Target, the HicA-like toxin of a HicAB toxin-antitoxin system from Pseudomonadota: MSAKLRIQSAIETLQQHKTNLCCEEVKSLLQDLGFEVRDGKQGGHKIFVHPGLPSFMSGSFNCGHGKNPEIKPGYIGKIIKVLRQYNDELEAYLEKTA

Starting antibody Fv, with the heavy (HC) and light (LC) chains each numbered sequentially: VH: QVQLQESGPGLVKPSETLSLTCTVSGFTDDDYHDHWVRQAPGKGLEWLGVIDQGVITKYNTPFTSRLTISVDTSKNQFSLKLSSVTAADTAVYYCARSSENSLDHWGQGTLVTVSS VL: EIVLTQSPDFQSVTPKEKVTITCRASQSVKKHLHWYQQKPDQSPKLLIKHATTLVSGIPSRFSGSGSGTDFTLTINSLEAEDAATYYCQQSYSKPWTFGQGTKLEIK

Structure prediction before any mutation:
Amino acid sequence: MSAKLRIQSAIETLQQHKTNLCCEEVKSLLQDLGFEVRDGKQGGHKIFVHPGLPSFMSGSFNCGHGKNPEIKPGYIGKIIKVLRQYNDELEAYLEKTA
Amino acid sequence: QVQLQESGPGLVKPSETLSLTCTVSGFTDDDYHDHWVRQAPGKGLEWLGVIDQGVITKYNTPFTSRLTISVDTSKNQFSLKLSSVTAADTAVYYCARSSENSLDHWGQGTLVTVSS
Amino acid sequence: EIVLTQSPDFQSVTPKEKVTITCRASQSVKKHLHWYQQKPDQSPKLLIKHATTLVSGIPSRFSGSGSGTDFTLTINSLEAEDAATYYCQQSYSKPWTFGQGTKLEIK
């Protein structure tokens, strides 16, 4: 699957599951695109970085608690915005590391 | 509607530590990237560093050994400490917050003079 | 480190005229270049983000263009309140850097 299609597929998955994705699904989706997902200062807070995107600083999302916690509302839209804003750098990264 | 305000001493003795605090008020989301920028009198803007999401710091190269940026989330504050100051560190210090990699919000600036 | 060189350093201009300010990067910053206005004794104010996007509340006489290494800030009909120093800034890589500034005065 081309880098362009991989990014587009990730965005479509996020769009279809706005408030019912588990945080592990979101983490896996981001990791498949080369992001690193780290724990933040507080429980449930996640930070994602991408060493291969020169201009990207970081993003975050919050999870609920318990078994298979879901992503907190509103973060899906923010993640989609990141994927669109850094699309060209991300595409270049994915092509180089394919 | 985010507002930033610098506070701290306006006069610091050479060799001591410059310490400033930025208080953030107003609505913000969890994706905050907080910066310090300074401007020597009559000179241009110099980026000092960032604290990313309250956790990840990056400093401009000349300052890596002297600069610490930290956060106190309970007070909605982030801070600057610059050690071993000289007259060359006399400047207006700005705190700023970035969104999508642009510095959208700036404090009013505070002049810090390094003098005996 | 990416060096940003602005031109000119200083310009004295007549109201209603078109003003252009250039910013050249020592290597490509793609579209990660932003323009700020700073009036005397004031904080910088963001005018243009991502090379071309006008910030909400900024007058439409301001525009930005360019990508890669060459960027331009344009004021299409200068007004007296536009007398200020203008800075470009790149956020493509850390450390973030500013141009040396362009001071505009009104004749």

All structures and outcomes here are computed predictions rather than measurements, and real binding may differ.

## Variant 1: HC H33E

HC H33, in CDR-H1, rests against target M57 in the starting design, which serves as the first baseline. With glutamate in its place, computed binding goes down sharply, and the edit is dropped.

The variant cannot be placed reliably on the target, so there are no new contacts to interpret. A plausible cause is the cost of burying a negative charge beside a hydrophobic methionine.

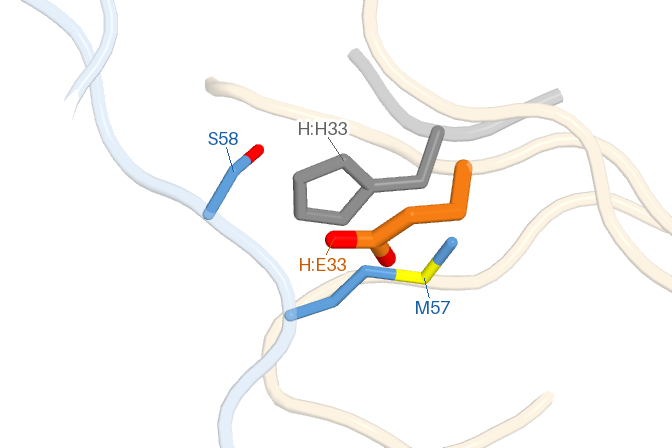
HC H33E beside target M57 and S58, with the old side chain in gray, the new one in orange and target residues in blue. Here and below, any dashes link polar atoms that lie close in one sampled model; some don't hold up in repeat predictions, and the text doesn't count them.

## Variant 2: HC Q53N

This edit shortens a CDR-H2 glutamine that touches target I47 and hydrogen-bonds to target S58. Predicted affinity hardly moves, and the baseline stays.

Asparagine keeps the bond but no longer reaches I47, while HC D52 loses its own bond to S58. Neither lost contact appears essential.

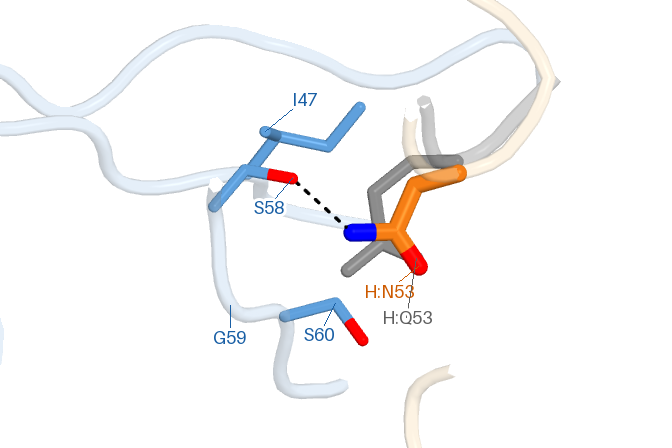
HC Q53N with target I47, S58, G59 and S60.

## Variant 3: HC D29S/N101M

HC D29 in CDR-H1 only grazes target K78, whereas HC N101 in CDR-H3 hydrogen-bonds to target Y86 and the backbone of target S55. The pair of edits is predicted to diminish binding and is not kept.

The serine has no lasting contact, the methionine replaces the hydrogen bonds with packing, and HC D31 comes off target G59. Either edit could be responsible.

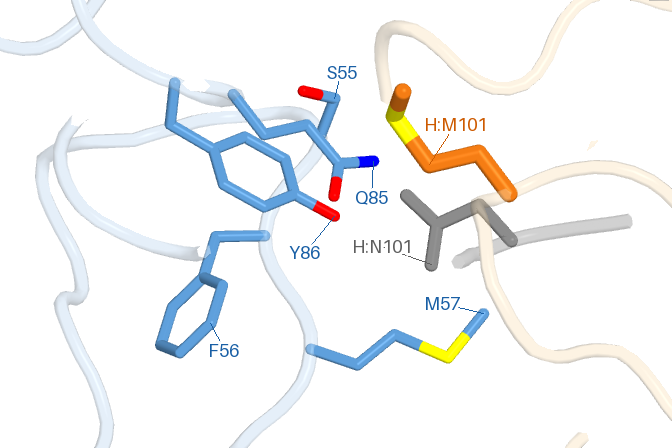
HC N101M among target S55, F56, M57, Q85 and Y86.

## Variant 4: HC N101G

Glycine removes the HC side chain that bonds to target S55 and Y86. By the score, the variant is level with the baseline, which is retained.

The glycine makes no stable contact, and the backbone of HC G54 loses a bond to target K41. The asparagine's bonds seem to add little net benefit, perhaps because they only replace bonds to water.

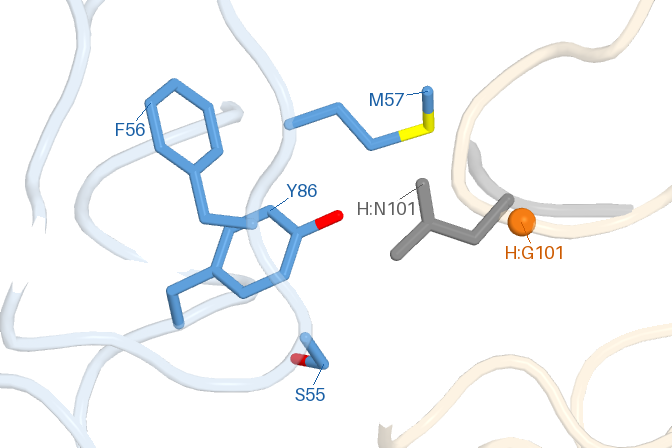
HC N101G near target S55, F56, M57 and Y86.

## Variant 5: HC N101L

Leucine is close to asparagine in shape but lacks the amide that engages target S55 and Y86. Computed binding is about the same, so HC N101 remains.

Leucine lies against both residues, and the bond from HC G54 to target K41 again disappears. This tolerance of a nonpolar side chain casts some suspicion on HC D29S in variant 3, though methionine may carry its own cost.

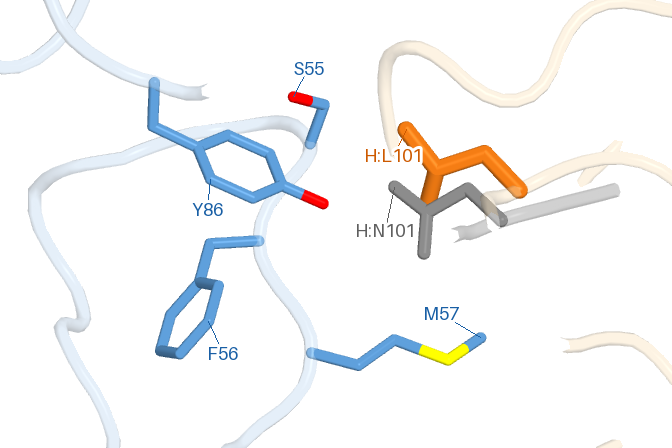
HC N101L facing target S55, F56, M57 and Y86.

## Variant 6: HC H33V

A small, branched side chain replaces the HC histidine that leans on target M57. Predicted affinity holds steady, and the baseline is unchanged.

Valine still meets M57. HC Q53 gains a bond to target H45, while HC D31 and HC G54 give up contacts. The ring seems dispensable when an uncharged residue preserves the packing.

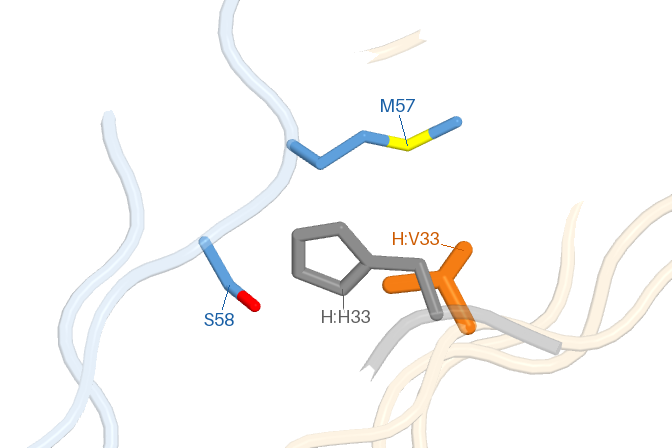
HC H33V next to target M57 and S58.

## Variant 7: HC D31Y

In CDR-H1, HC D31 sits on target G59, hydrogen-bonds to target S60 and forms a salt bridge with target K78. Tyrosine is neither superior nor inferior by the score and is not adopted.

It spreads over target F48, G59, S60, K78 and V82 and keeps the bond to the S60 backbone. HC D30 trades its bond to target Y75 for a salt bridge with target K81. The broader packing may simply offset the lost polar contacts.

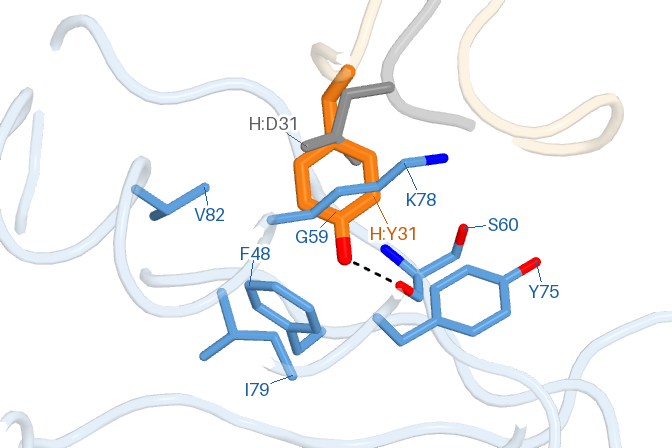
HC D31Y near target F48, G59, S60, K78 and V82, with the old binder laid onto the new pose.

## Variant 8: HC D30N/LC S93T

HC D30 in CDR-H1 hydrogen-bonds to target N62 and Y75 and lies against the latter, while LC S93 in CDR-L3 just brushes target P54. Together the edits leave computed binding much as it was, and neither is carried forward.

The asparagine only skims target K78, and the threonine remains marginal at P54. A new bond from the HC D29 backbone to K78 may compensate for the losses.

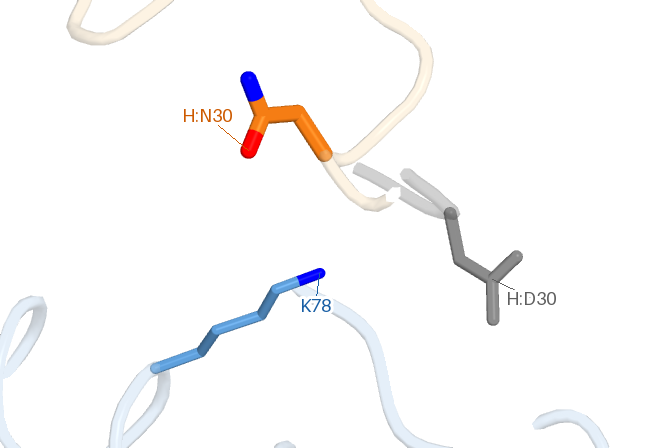
HC D30N and target K78, with the old binder superposed on the new pose.

## Variant 9: HC G54A/I56A

In CDR-H2, the HC G54 backbone bonds to target K41, and HC I56 lightly touches target R38, I47 and V49. Predicted affinity shows no clear change with the alanines, so the baseline stands.

HC A54 settles against I47 as HC Q53 leaves it, and HC A56 has no regular partner. HC D30 and HC D52 lose hydrogen bonds, while HC D31 adds packing against target S60. This region seems able to redistribute contacts cheaply.

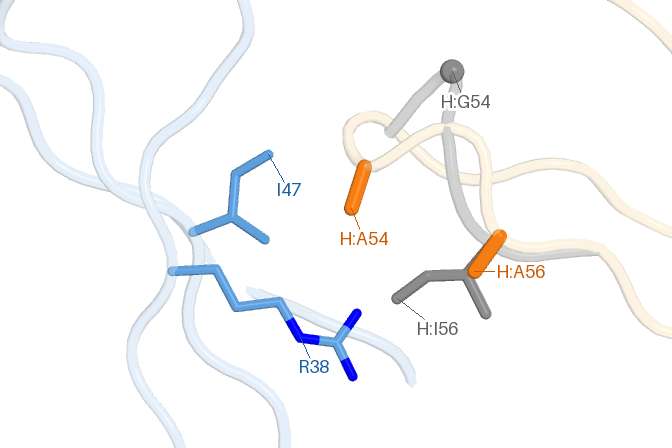
HC G54A/I56A with target R38 and I47, the old binder overlaid on the new pose.

## Variant 10: HC D30E

This edit lengthens the HC acid that bonds to target N62 and Y75. The variant roughly ties with the baseline by the score and is set aside.

Glutamate loses those bonds and merely grazes target K78. HC H33 gains a bond to the target S58 backbone, and HC V55 leaves target K41. As in variant 8, the aspartate's contacts look optional.

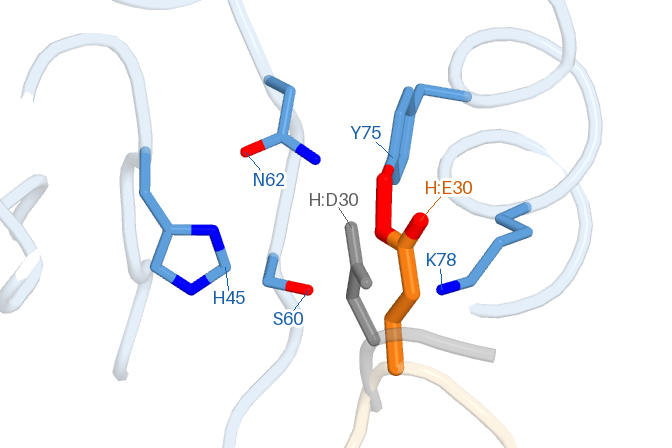
HC D30E among target H45, S60, N62, Y75 and K78.

## Variant 11: LC S93D

Aspartate replaces the CDR-L3 serine that makes only glancing contact with target P54. Predicted affinity increases, and this variant becomes the baseline.

LC D93 now sits against P54, and LC K30 in CDR-L1 comes into contact with target E89. Threonine did not tighten the P54 contact in variant 8, so aspartate's shape or charge may help seat these loops.

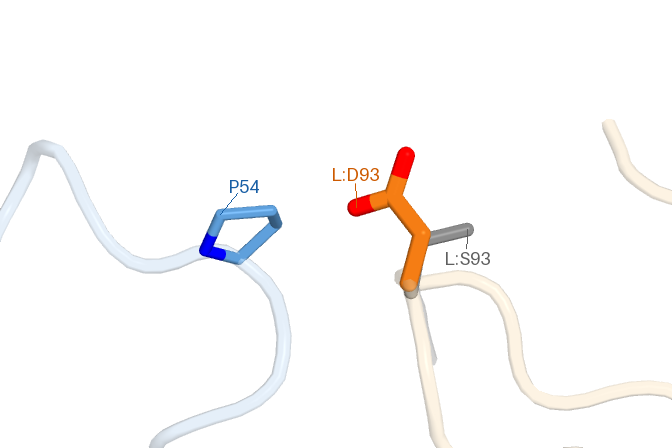
LC S93D beside target P54.

## Variant 12: LC K30Y/H32N

Both edits fall in CDR-L1, where LC K30 rests on target E89, and LC H32 bonds to target S55 and E89 while lying against S55. The pair is predicted to boost binding and joins LC S93D in the baseline.

Tyrosine covers target D88 and E89, and asparagine keeps only the E89 bond. LC Y92 also reaches E89, while HC Q53 leaves target I47. Aromatic packing along this acidic stretch of helix may explain the gain, but neither edit is tested alone.

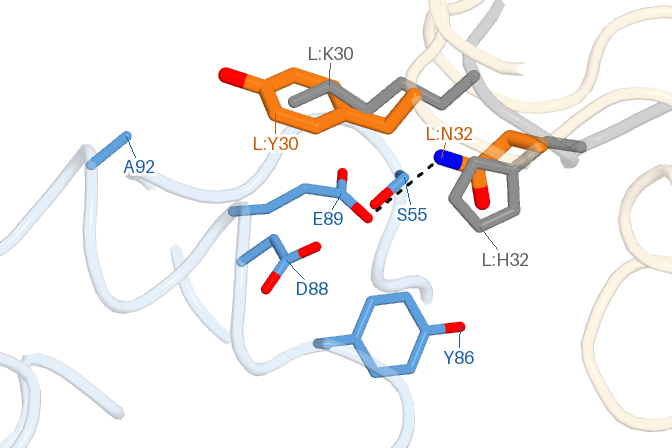
LC K30Y/H32N with target S55, Y86, D88, E89 and A92.

## Variant 13: HC D31N/LC Y92F

HC D31 engages target G59, S60 and K78. LC Y92 in CDR-L3 lies against target P54 and E89 and shares a backbone hydrogen bond with target S55. Without the charge of one and the hydroxyl of the other, computed binding is essentially unchanged, and the baseline stays.

Phenylalanine keeps the tyrosine's contacts, suggesting that the hydroxyl is unnecessary. The asparagine only brushes target S58, G59 and S60, a loss that a bond from HC D30 to target Y75 may cushion.

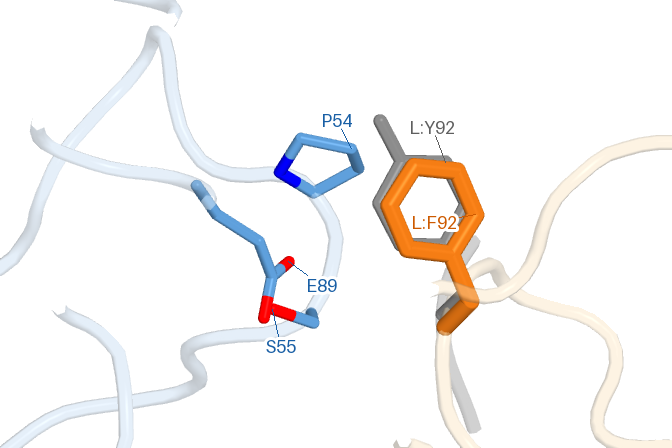
LC Y92F alongside target P54, S55 and E89.

## Variant 14: HC G54N

In the current baseline, HC G54 has no persistent contact with the target. Asparagine here gives similar predicted affinity and is not kept.

It touches target I47 and bonds to target S58, and HC E100 gains packing against target Q85. However, HC D31 loses its bonds to target S60 and LC Y30 leaves target D88, so gains and losses may cancel.

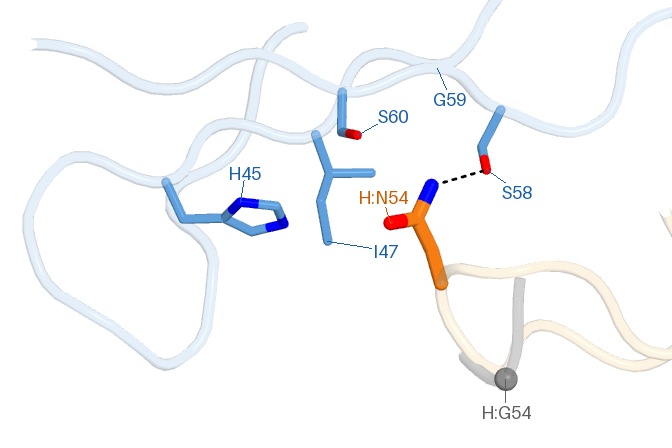
HC G54N near target H45, I47, S58, G59 and S60, with the old binder laid onto the new pose.

## Variant 15: HC G54T/LC Y30R

Threonine replaces the unengaged HC G54, and arginine replaces the LC tyrosine covering target D88 and E89. The variant is far inferior by the score, and both edits are discarded.

Threonine makes the same contacts as asparagine in variant 14. Arginine, despite its complementary charge, only skims target D88, E89 and A92, and LC N32 loses its bond to E89. This points toward the LC edit, although strain from a branched residue at a glycine position cannot be excluded.

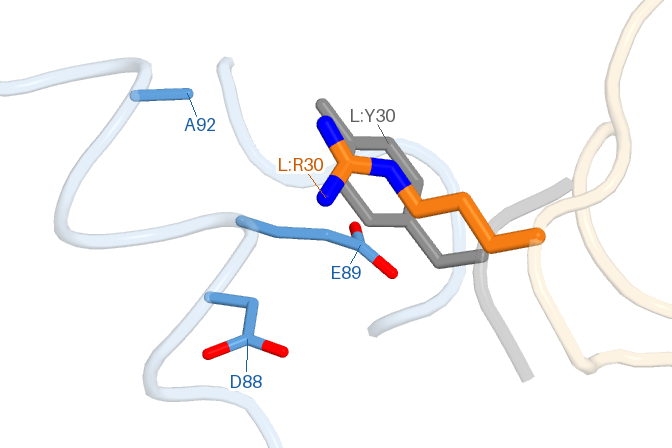
LC Y30R facing target D88, E89 and A92.

## Variant 16: HC D52T

HC D52 in CDR-H2 hydrogen-bonds to target S58. With threonine, computed binding stays about level, and the baseline keeps its aspartate.

Threonine makes only faint contact with target M57 and S58, so neither the charge nor the bond appears necessary.

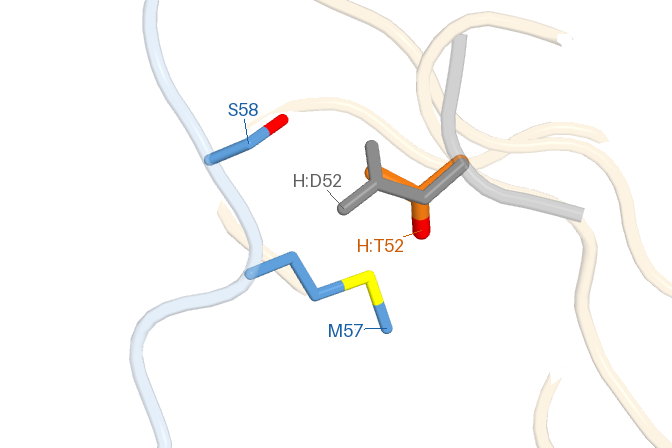
HC D52T beside target M57 and S58.

## Variant 17: HC H33Q

A flexible, neutral amide replaces the HC histidine lying against target M57. Computed binding goes up, and the edit enters the baseline.

Glutamine keeps the M57 contact, HC Q53 returns to target I47, and LC K94 gains a bond to the backbone of target P54. The local contact alone does not explain the gain, but glutamine may let neighboring loops settle more favorably.

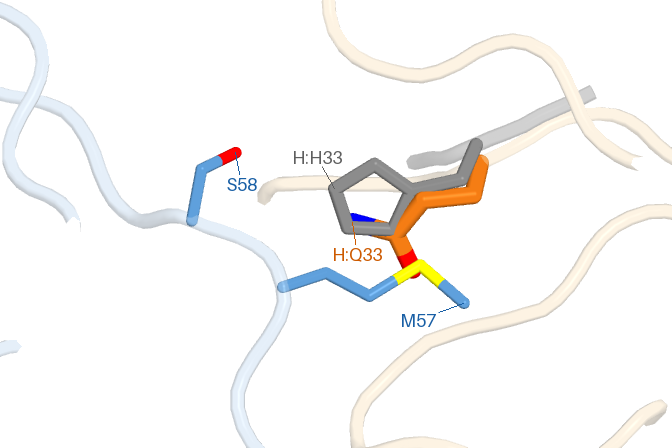
HC H33Q with target M57 and S58.

## Variant 18: HC D52L

Leucine replaces the HC aspartate that bonds to target S58. Predicted affinity decreases steeply, and the baseline is retained.

Leucine presses against target M57 and S58, and HC V55 and HC I56 gain packing nearby. Farther away, LC Y30 loses target D88 and E89, and HC E100 loses its backbone bond to target Q85. Since threonine gave up the S58 bond harmlessly, the likelier problem is nonpolar bulk shifting the binder away from the target's helical surface.

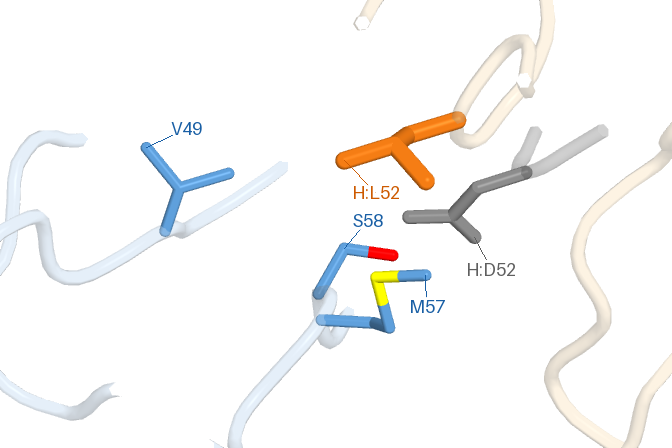
HC D52L among target V49, M57 and S58.

## Final design and what the predictions favor

The best design carries HC H33Q and LC K30Y/H32N/S93D and is far superior to the start by the score, with a confidently predicted interface.

Final sequence: VH: QVQLQESGPGLVKPSETLSLTCTVSGFTDDDYQDHWVRQAPGKGLEWLGVIDQGVITKYNTPFTSRLTISVDTSKNQFSLKLSSVTAADTAVYYCARSSENSLDHWGQGTLVTVSS VL: EIVLTQSPDFQSVTPKEKVTITCRASQSVYKNLHWYQQKPDQSPKLLIKHATTLVSGIPSRFSGSGSGTDFTLTINSLEAEDAATYYCQQSYDKPWTFGQGTKLEIK

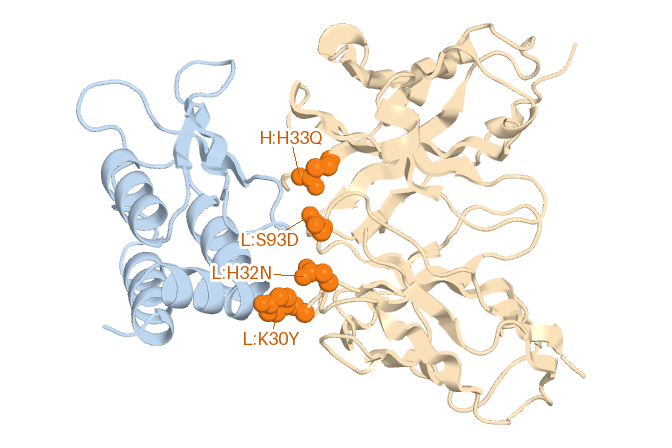
The final complex, with the target in pale blue, the binder in pale orange and side chains that differ from the start as orange spheres.

The predictions favor a binder that holds the target's P54 to S58 loop together with the helical surface around target E89. Target M57 is surrounded by HC Q33, HC V50, LC K94 and LC W96. HC 33 does best with glutamine and tolerates histidine or valine. Against target P54, the favored residues are aspartate at LC 93 and either tested aromatic ring at LC 92, whose backbone bonds to target S55. At target D88 and E89, the favored combination is tyrosine at LC 30 with asparagine at LC 32.

HC E100 forms a salt bridge with target K81, though its importance is untested. HC 30, 31, 53, 54 and 101 each accept substitutions, and extra packing there brings no predicted gain.

The predictions argue against a negative charge at HC 33 and against leucine at HC 52, where small polar residues fit. They also disfavor HC D29S/N101M and HC G54T/LC Y30R as pairs. New local contacts are not expected to help if they cost the light chain its hold on target E89.